# Shaping a minibinder against primosomal replication protein N

A proline sits in a short loop between two strands of bacterial primosomal replication protein N, offering a rigid, nonpolar ring to any partner. That ring, the adjoining strands and a second loop rich in positive charge form the site for an 82-residue minibinder.

The target sequence: MNRLQLTASVVERAAVRYTPAGVPIASATLQHRTEVVEAGIPRQVEMTIEAVAAGDASGRLEQCELGVETLFTGFLAKKSRNARTLVFHITALQDIGKD

The starting binder: GVRVTVRDPEAVALARRLKRFRPKLRLILRYIARRVGIPDEDLEDMTVGEEGGRLVFELDYEGEEELKIDEEEFREFLRRIA

Here is the predicted structure of the unmutated complex.
Amino acid sequence: MNRLQLTASVVERAAVRYTPAGVPIASATLQHRTEVVEAGIPRQVEMTIEAVAAGDASGRLEQCELGVETLFTGFLAKKSRNARTLVFHITALQDIGKD
Amino acid sequence: GVRVTVRDPEAVALARRLKRFRPKLRLILRYIARRVGIPDEDLEDMTVGEEGGRLVFELDYEGEEELKIDEEEFREFLRRIA
Repeated sequence: MNRLQLTASVVERAAVRYTPAGVPIASATLQHRTEVVEAGIPRQVEMTIEAVAAGDASGRLEQCELGVETLFTGFLAKKSRNARTLVFHITALQDIGKD
Repeated sequence: GVRVTVRDPEAVALARRLKRFRPKLRLILRYIARRVGIPDEDLEDMTVGEEGGRLVFELDYEGEEELKIDEEEFREFLRRIA
């Protein structure tokens, strides 16, 4: 199982890029802010995380309004086989205001 | 990562029609990879996009490299496959 859900907002986007197969890849920086309890102690978490979305999800990511809280679902992995760092690979998005 | 930026106006104009070249993107990326020494096994990790009206080819490797190609030769290659 490798599944991450994160409420966050898009604060930057990069231009769409294309793979050799013609698959569109969107890239964005997400901002996340929350409070959690860790070892019984409240902790404020504020971070940015790099995210990518491929194919149909790329179109969805490109349409996100900047600064609007959104529920992102996906998985963590390297951006590519030779990369050193993890990025958030977005597979689904959901408006938080939805009932 | 490795970056190759193409500034030639004709090559950039062809990139603005990326939809027209989508069936041929693999050929284009393979051309670039071979000219800068990226092995074929890494080809599927390459991408192409536009930045500031220029074509930018990238591979996410450890380190940072800006590499160049012969843009006249590339333009002629694009014309052959168009």

Nothing here is measured in a lab: the structures are computed, and a prediction model's score for the interface decides each outcome.

At the start, the binder's second helix rests on the target's Pro20, and its second strand runs alongside the target's Arg17 and Tyr18. Its third helix and a loop face the target's stretch from Lys79 to Thr85. Each step makes one or more replacements in the reference, meaning the best design so far.

1. What does R22F/E44I do in the binder's second and third helices? The calculation strongly disfavors it. In the reference, the binder's Arg22 lies against the target's Gly22 and hydrogen-bonds to its backbone, while Glu44 touches the target's Pro20. The variant has no reliable docked structure. Phenylalanine cannot make arginine's side-chain hydrogen bonds, but either replacement could be responsible.

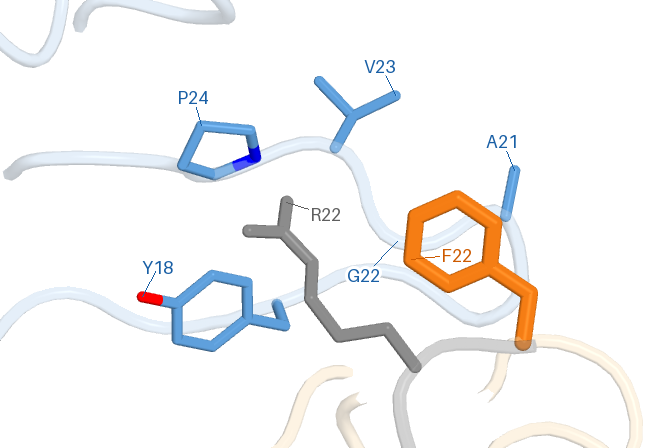
R22F near the target's Ala21 and Gly22, with the old side chain gray, the new one orange and target residues blue. The close-ups each come from a single predicted structure, whose polar contacts are dashed; a bond that most other predictions lack is treated as absent in the text.

2. How does V48W fare in the second strand? It comes out far behind in the prediction. The binder's Val48 pairs backbone to backbone with the target's Tyr18, and with tryptophan the model cannot settle on a binding arrangement. The bulky ring may keep the strands from lining up.

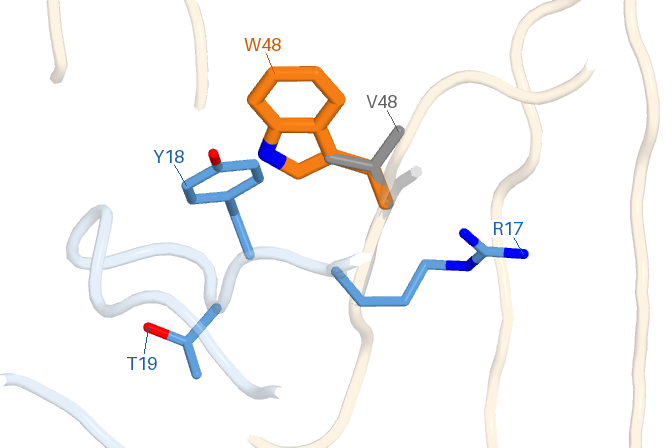
V48W beside the target's Arg17, Tyr18 and Thr19.

3. What comes of L25V in the second helix? It is inferior by the score. The binder's Leu25 rests on the target's Pro20; valine keeps that contact and adds the target's Gly22. The contacts alone do not explain the loss, though valine is shorter and generally less suited to a helix.

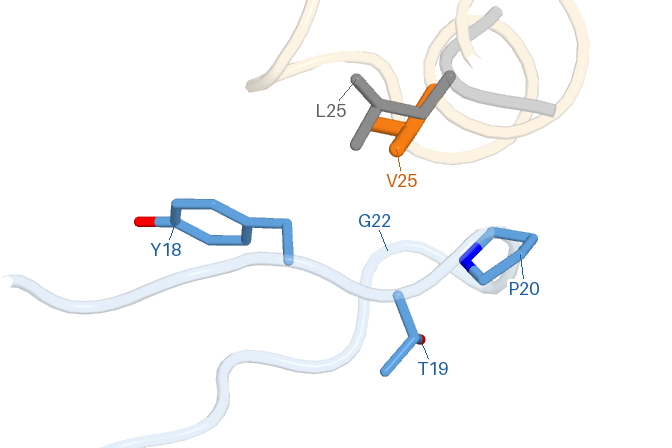
L25V with the target's Pro20 and Gly22.

4. And R26L/E51N, in the second helix and second strand? The pair is predicted to destabilize the complex severely, leaving no trustworthy model of it. The binder's Arg26 normally touches the target's Pro20 and shares a backbone hydrogen bond with it, while Glu51 forms a salt bridge with the target's Arg17. Neutral asparagine cannot keep that bridge, though the two effects are not separated.

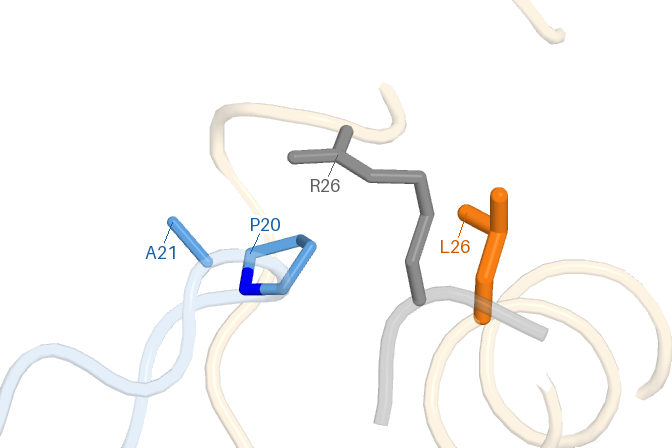
R26L next to the target's Pro20 and Ala21.

5. What happens with L43V in the third helix? It is computed to be highly unfavorable. The binder's Leu43 only grazes the target's Pro20, yet the valine variant cannot be placed with confidence. So faint a contact hardly explains this; perhaps the larger side chain supports the binder's own fold.

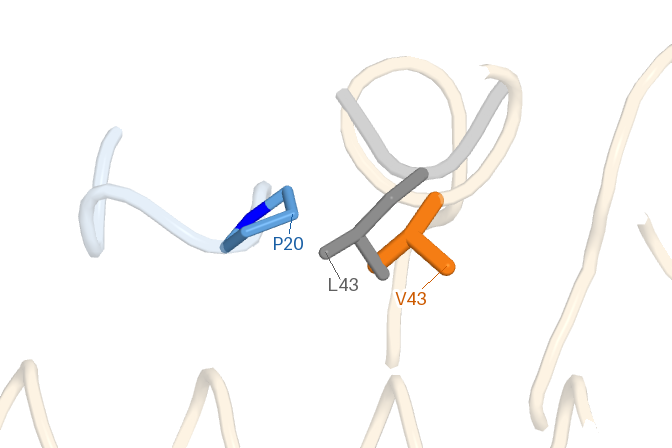
L43V near the target's Pro20.

6. How does the second helix take L29F? This replacement is favored by the calculation and joins the reference. The binder's Leu29 touches only the target's Pro20, whereas phenylalanine covers Thr19 as well, and the binder's Thr47 gives up its contact with that threonine. Aromatic rings often sit well against proline, which may account for the gain.

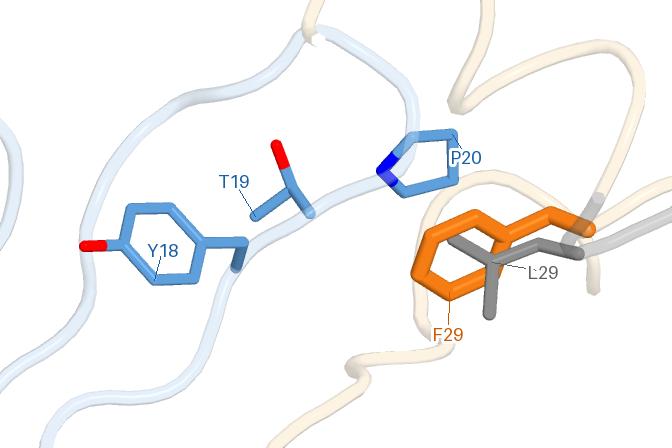
L29F with the target's Tyr18, Thr19 and Pro20.

7. What is the effect of D60P/Y61T in the loop after the third strand? The pair comes out ahead in the prediction and is carried forward. Like the aspartate before it, the binder's Pro60 makes a backbone hydrogen bond to the target's Ser80, but it leans on Lys79 and Ser80 instead of Ala83. Thr61 loses the tyrosine's contact with the target's Asn82. The binder's Asp45 also trades its salt bridge with the target's Arg81 for a hydrogen bond to that residue's backbone. Proline may stiffen the loop usefully, but neither replacement is tested alone.

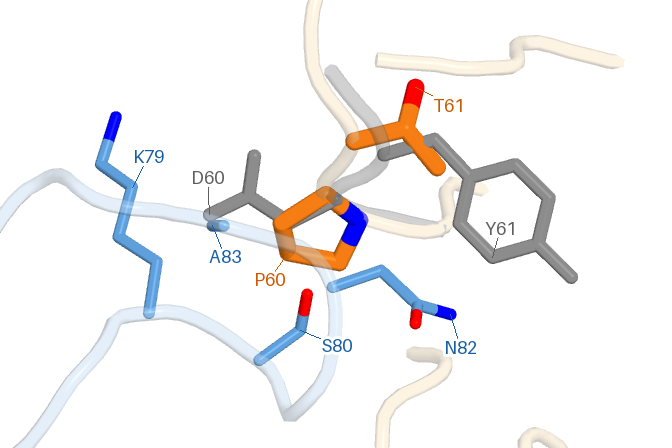
D60P/Y61T beside the target's Lys79, Ser80, Asn82 and Ala83.

8. Where does E41D/D42E/E44R in the third helix land? Behind the reference, according to the prediction. The salt bridge to the target's Arg81 moves from binder position 42 to 41, while Glu42 keeps a hydrogen bond to the target's Asn82. Position 44, previously just brushing the target's Pro20, now puts a positive charge near Arg81, and the binder's Asp45 loses its hold on that loop. Repulsion is a plausible cause, though not an isolated one.

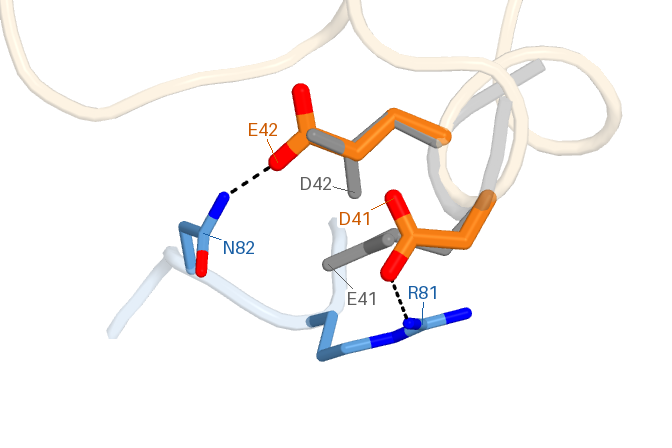
E41D and D42E facing the target's Arg81 and Asn82.

9. What about D45F, also in the third helix? The score is essentially unchanged, so the reference stays. The binder's Asp45 touches the target's Ser80 and hydrogen-bonds to the backbone of Arg81; phenylalanine lies against both without that bond. Nearby, the binder's Glu62 gains a hydrogen bond to the target's Thr85 but loses its salt bridge to Arg84. Gains and losses seem to cancel.

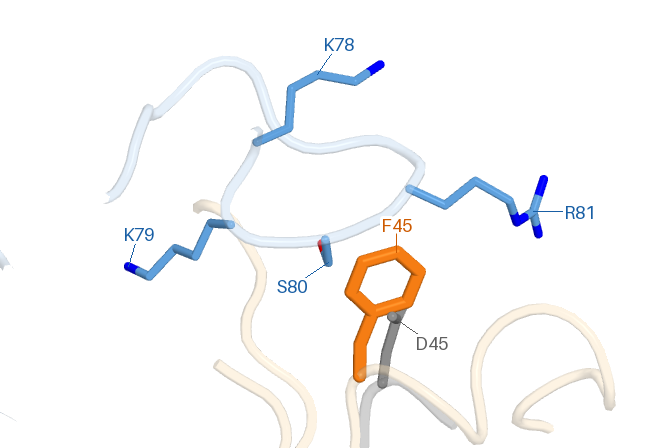
D45F with the target's Lys79, Ser80 and Arg81.

10. How does L43I/G49A, in the third helix and second strand, compare? It is disfavored by the calculation. The binder's Ile43 skims the target's Pro20 as leucine does. Gly49 has only a faint touch on the target's Val16 and Arg17, while alanine presses on Arg17. Meanwhile the binder's Asp42 and Asp45 lose hydrogen bonds to the target's charged loop, so the added methyl group may shift how the binder sits.

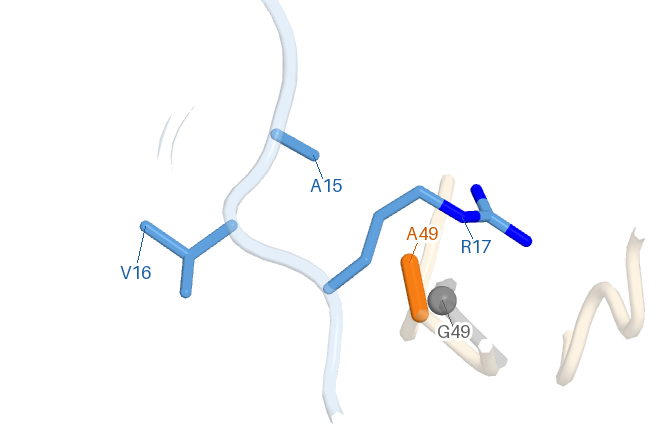
G49A beside the target's Val16 and Arg17.

11. What does L43I do alone? It comes out level with the reference and is not kept. The binder's Ile43 now makes fuller contact with the target's Pro20, and Asp45 regains its salt bridge to the target's Arg81. This points to G49A as the likely cost in step 10. Since isoleucine is branched like valine, step 5 probably reflects lost size more than shape.

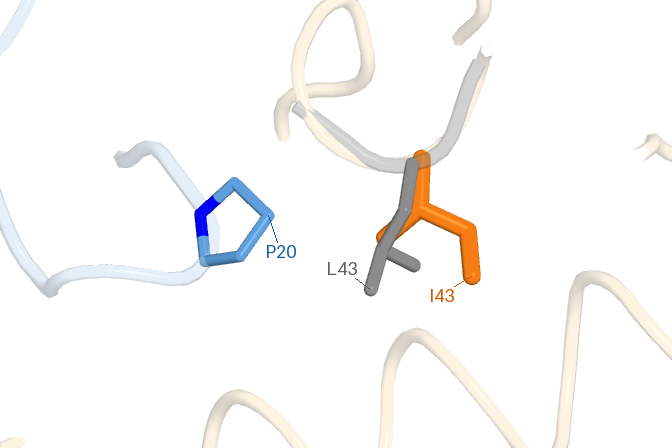
L43I near the target's Pro20.

12. What follows from F29L/G49A, in the second helix and second strand? The result is inferior by the score. The binder's Leu29 keeps the target's Pro20 but no longer reaches Thr19, and Ala49 again presses on the target's Arg17. Several contacts with the target's Arg81 and Arg84 disappear. Steps 6, 10 and 11 suggest that both replacements contribute.

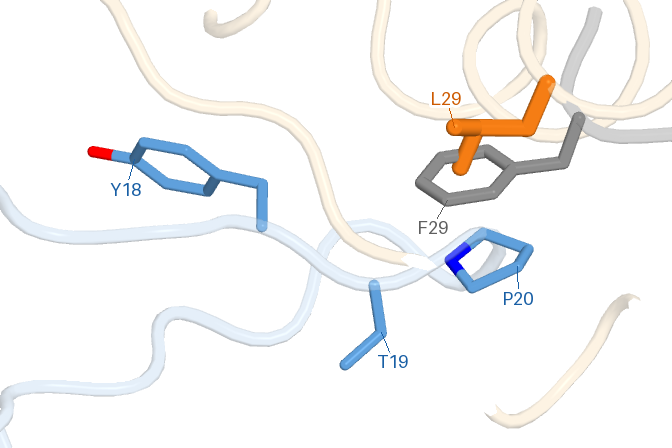
F29L with the target's Thr19 and Pro20.

13. How does R26Y/D45F play out across the two helices? The prediction is a draw, and the reference stands. The binder's Tyr26 retains only a glancing contact with the target's Pro20, without the backbone hydrogen bond, while Phe45 again lies on the target's Ser80 and Arg81. D45F alone is also neutral, so arginine at binder position 26 appears dispensable here.

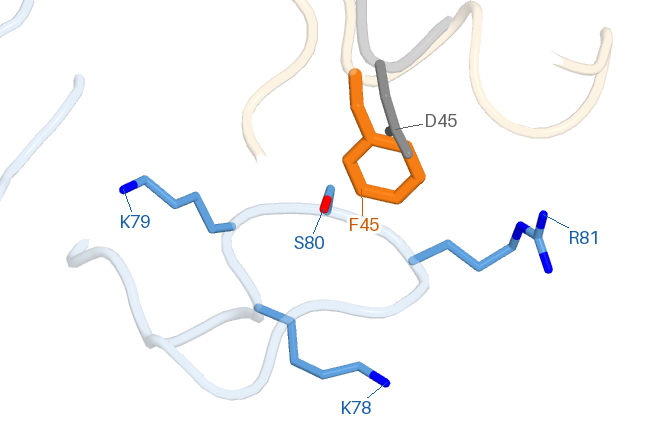
D45F against the target's Ser80 and Arg81.

14. What does the model make of F29W/L43F/V48Y? The trio is computed to be very unfavorable, with no dependable bound structure. In the reference, the binder's Phe29 and Leu43 are by the target's Pro20, and Val48 pairs with the target's Tyr18. All three side chains grow, so crowding is a reasonable guess. Tyrosine at 48 echoes step 2, but cannot be singled out.

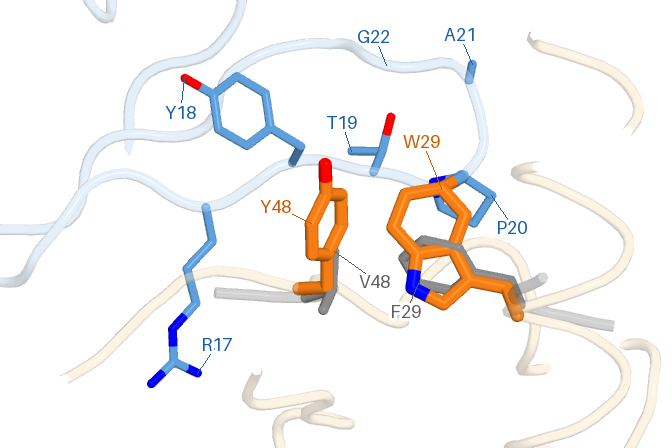
F29W and V48Y along the target's Arg17 to Gly22.

15. And L43I/D45F/E62D, spanning the third helix and the loop? It is predicted to stabilize the complex and becomes the reference. The binder's Ile43 settles on the target's Pro20, and Phe45 on Ser80 and Arg81. Where Glu62 touches and forms a salt bridge with the target's Arg84, the shorter Asp62 nestles against Ala83 and Arg84, hydrogen-bonding to the backbones of Arg84 and Thr85 and to the Thr85 side chain. The gain comes despite the binder's Arg3 approaching the like-charged target Arg17. The first two replacements are each neutral alone, which suggests Asp62 matters, though the three may cooperate.

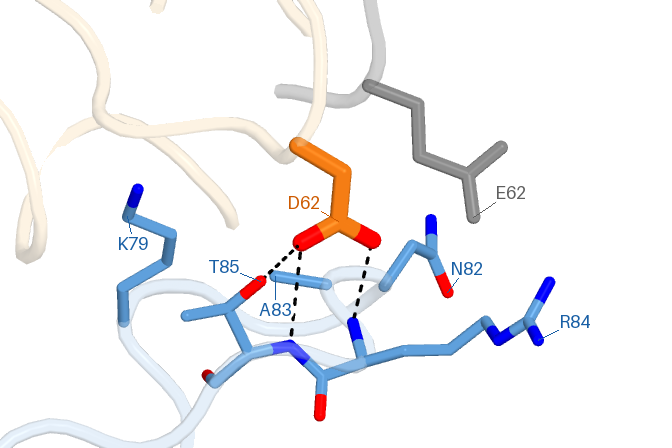
E62D with the target's Ala83, Arg84 and Thr85.

16. What happens to that loop with D62G? The variant falls far behind in the prediction. With no side chain, binder position 62 loses all steady contact with the target, including the hydrogen bonds to Arg84 and Thr85. This single replacement supports reading aspartate as an anchor, although glycine may also loosen the loop.

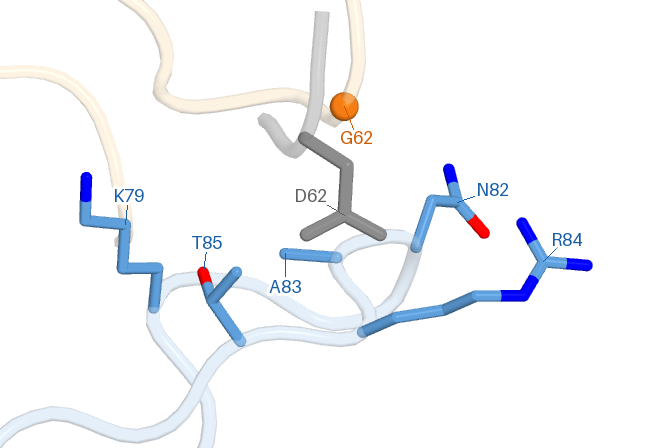
D62G near the target's Ala83, Arg84 and Thr85.

17. How does D62N fare at the same position? It is disfavored by the calculation, less sharply than glycine. The binder's Asn62 still rests on the target's Ala83 and Arg84 and hydrogen-bonds to the backbones of Asn82 and Arg84, but the bonds to Thr85 are gone. Similar size is apparently not enough: a charged carboxylate probably suits this positive loop better than an amide.

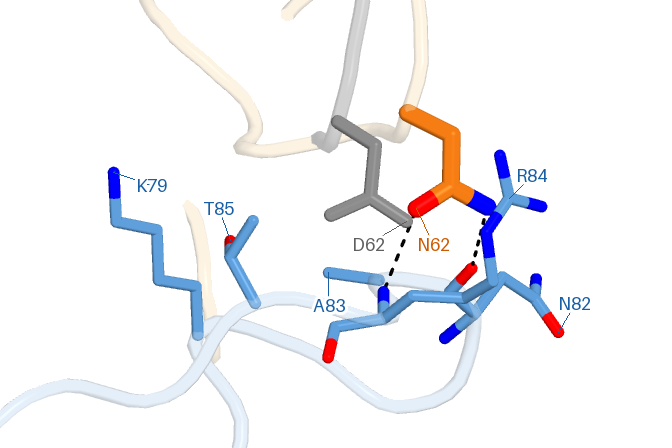
D62N beside the target's Asn82, Arg84 and Thr85.

The best design is the one from step 15, carrying L29F/L43I/D45F/D60P/Y61T/E62D. It is far superior to the start by the score, and its interface is predicted with confidence.

The final binder: GVRVTVRDPEAVALARRLKRFRPKLRLIFRYIARRVGIPDEDIEFMTVGEEGGRLVFELPTDGEEELKIDEEEFREFLRRIA

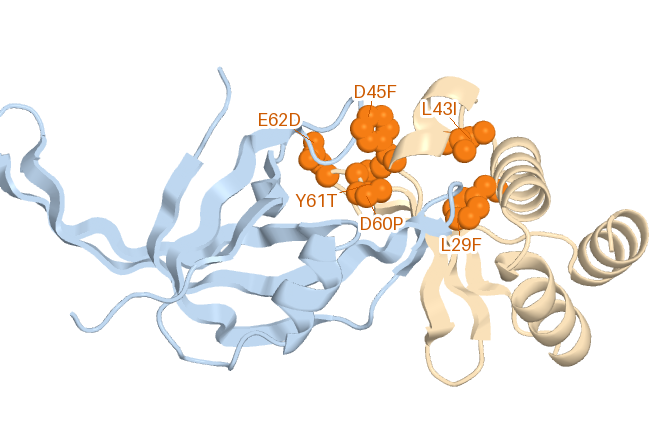
The whole final complex, with the target pale blue, the binder pale orange and side chains that differ from the start as orange spheres.

## What the target wants

Around the target's Pro20, the predictions favor well-fitted nonpolar side chains on the binder: leucine at 25, phenylalanine at 29, and leucine or isoleucine at 43. Valine at 25 or 43 is disfavored, while 26 tolerates tyrosine.

Along the target's Arg17 and Tyr18, the favored designs keep backbone pairing through the binder's Thr47 and Val48, glycine at 49, and salt bridges from Glu51 and Glu58, although those acids are never varied alone. The predictions argue against a large aromatic at 48 and probably against alanine at 49.

At the target's Lys79 to Thr85 loop, they favor aspartate at binder position 62 over asparagine and especially glycine, along with the Pro60/Thr61 pair. Position 45 accepts aspartate or phenylalanine. Facing the target's Arg81, the calculations lean toward keeping the binder's Glu41 and Asp42 and avoiding added positive charge.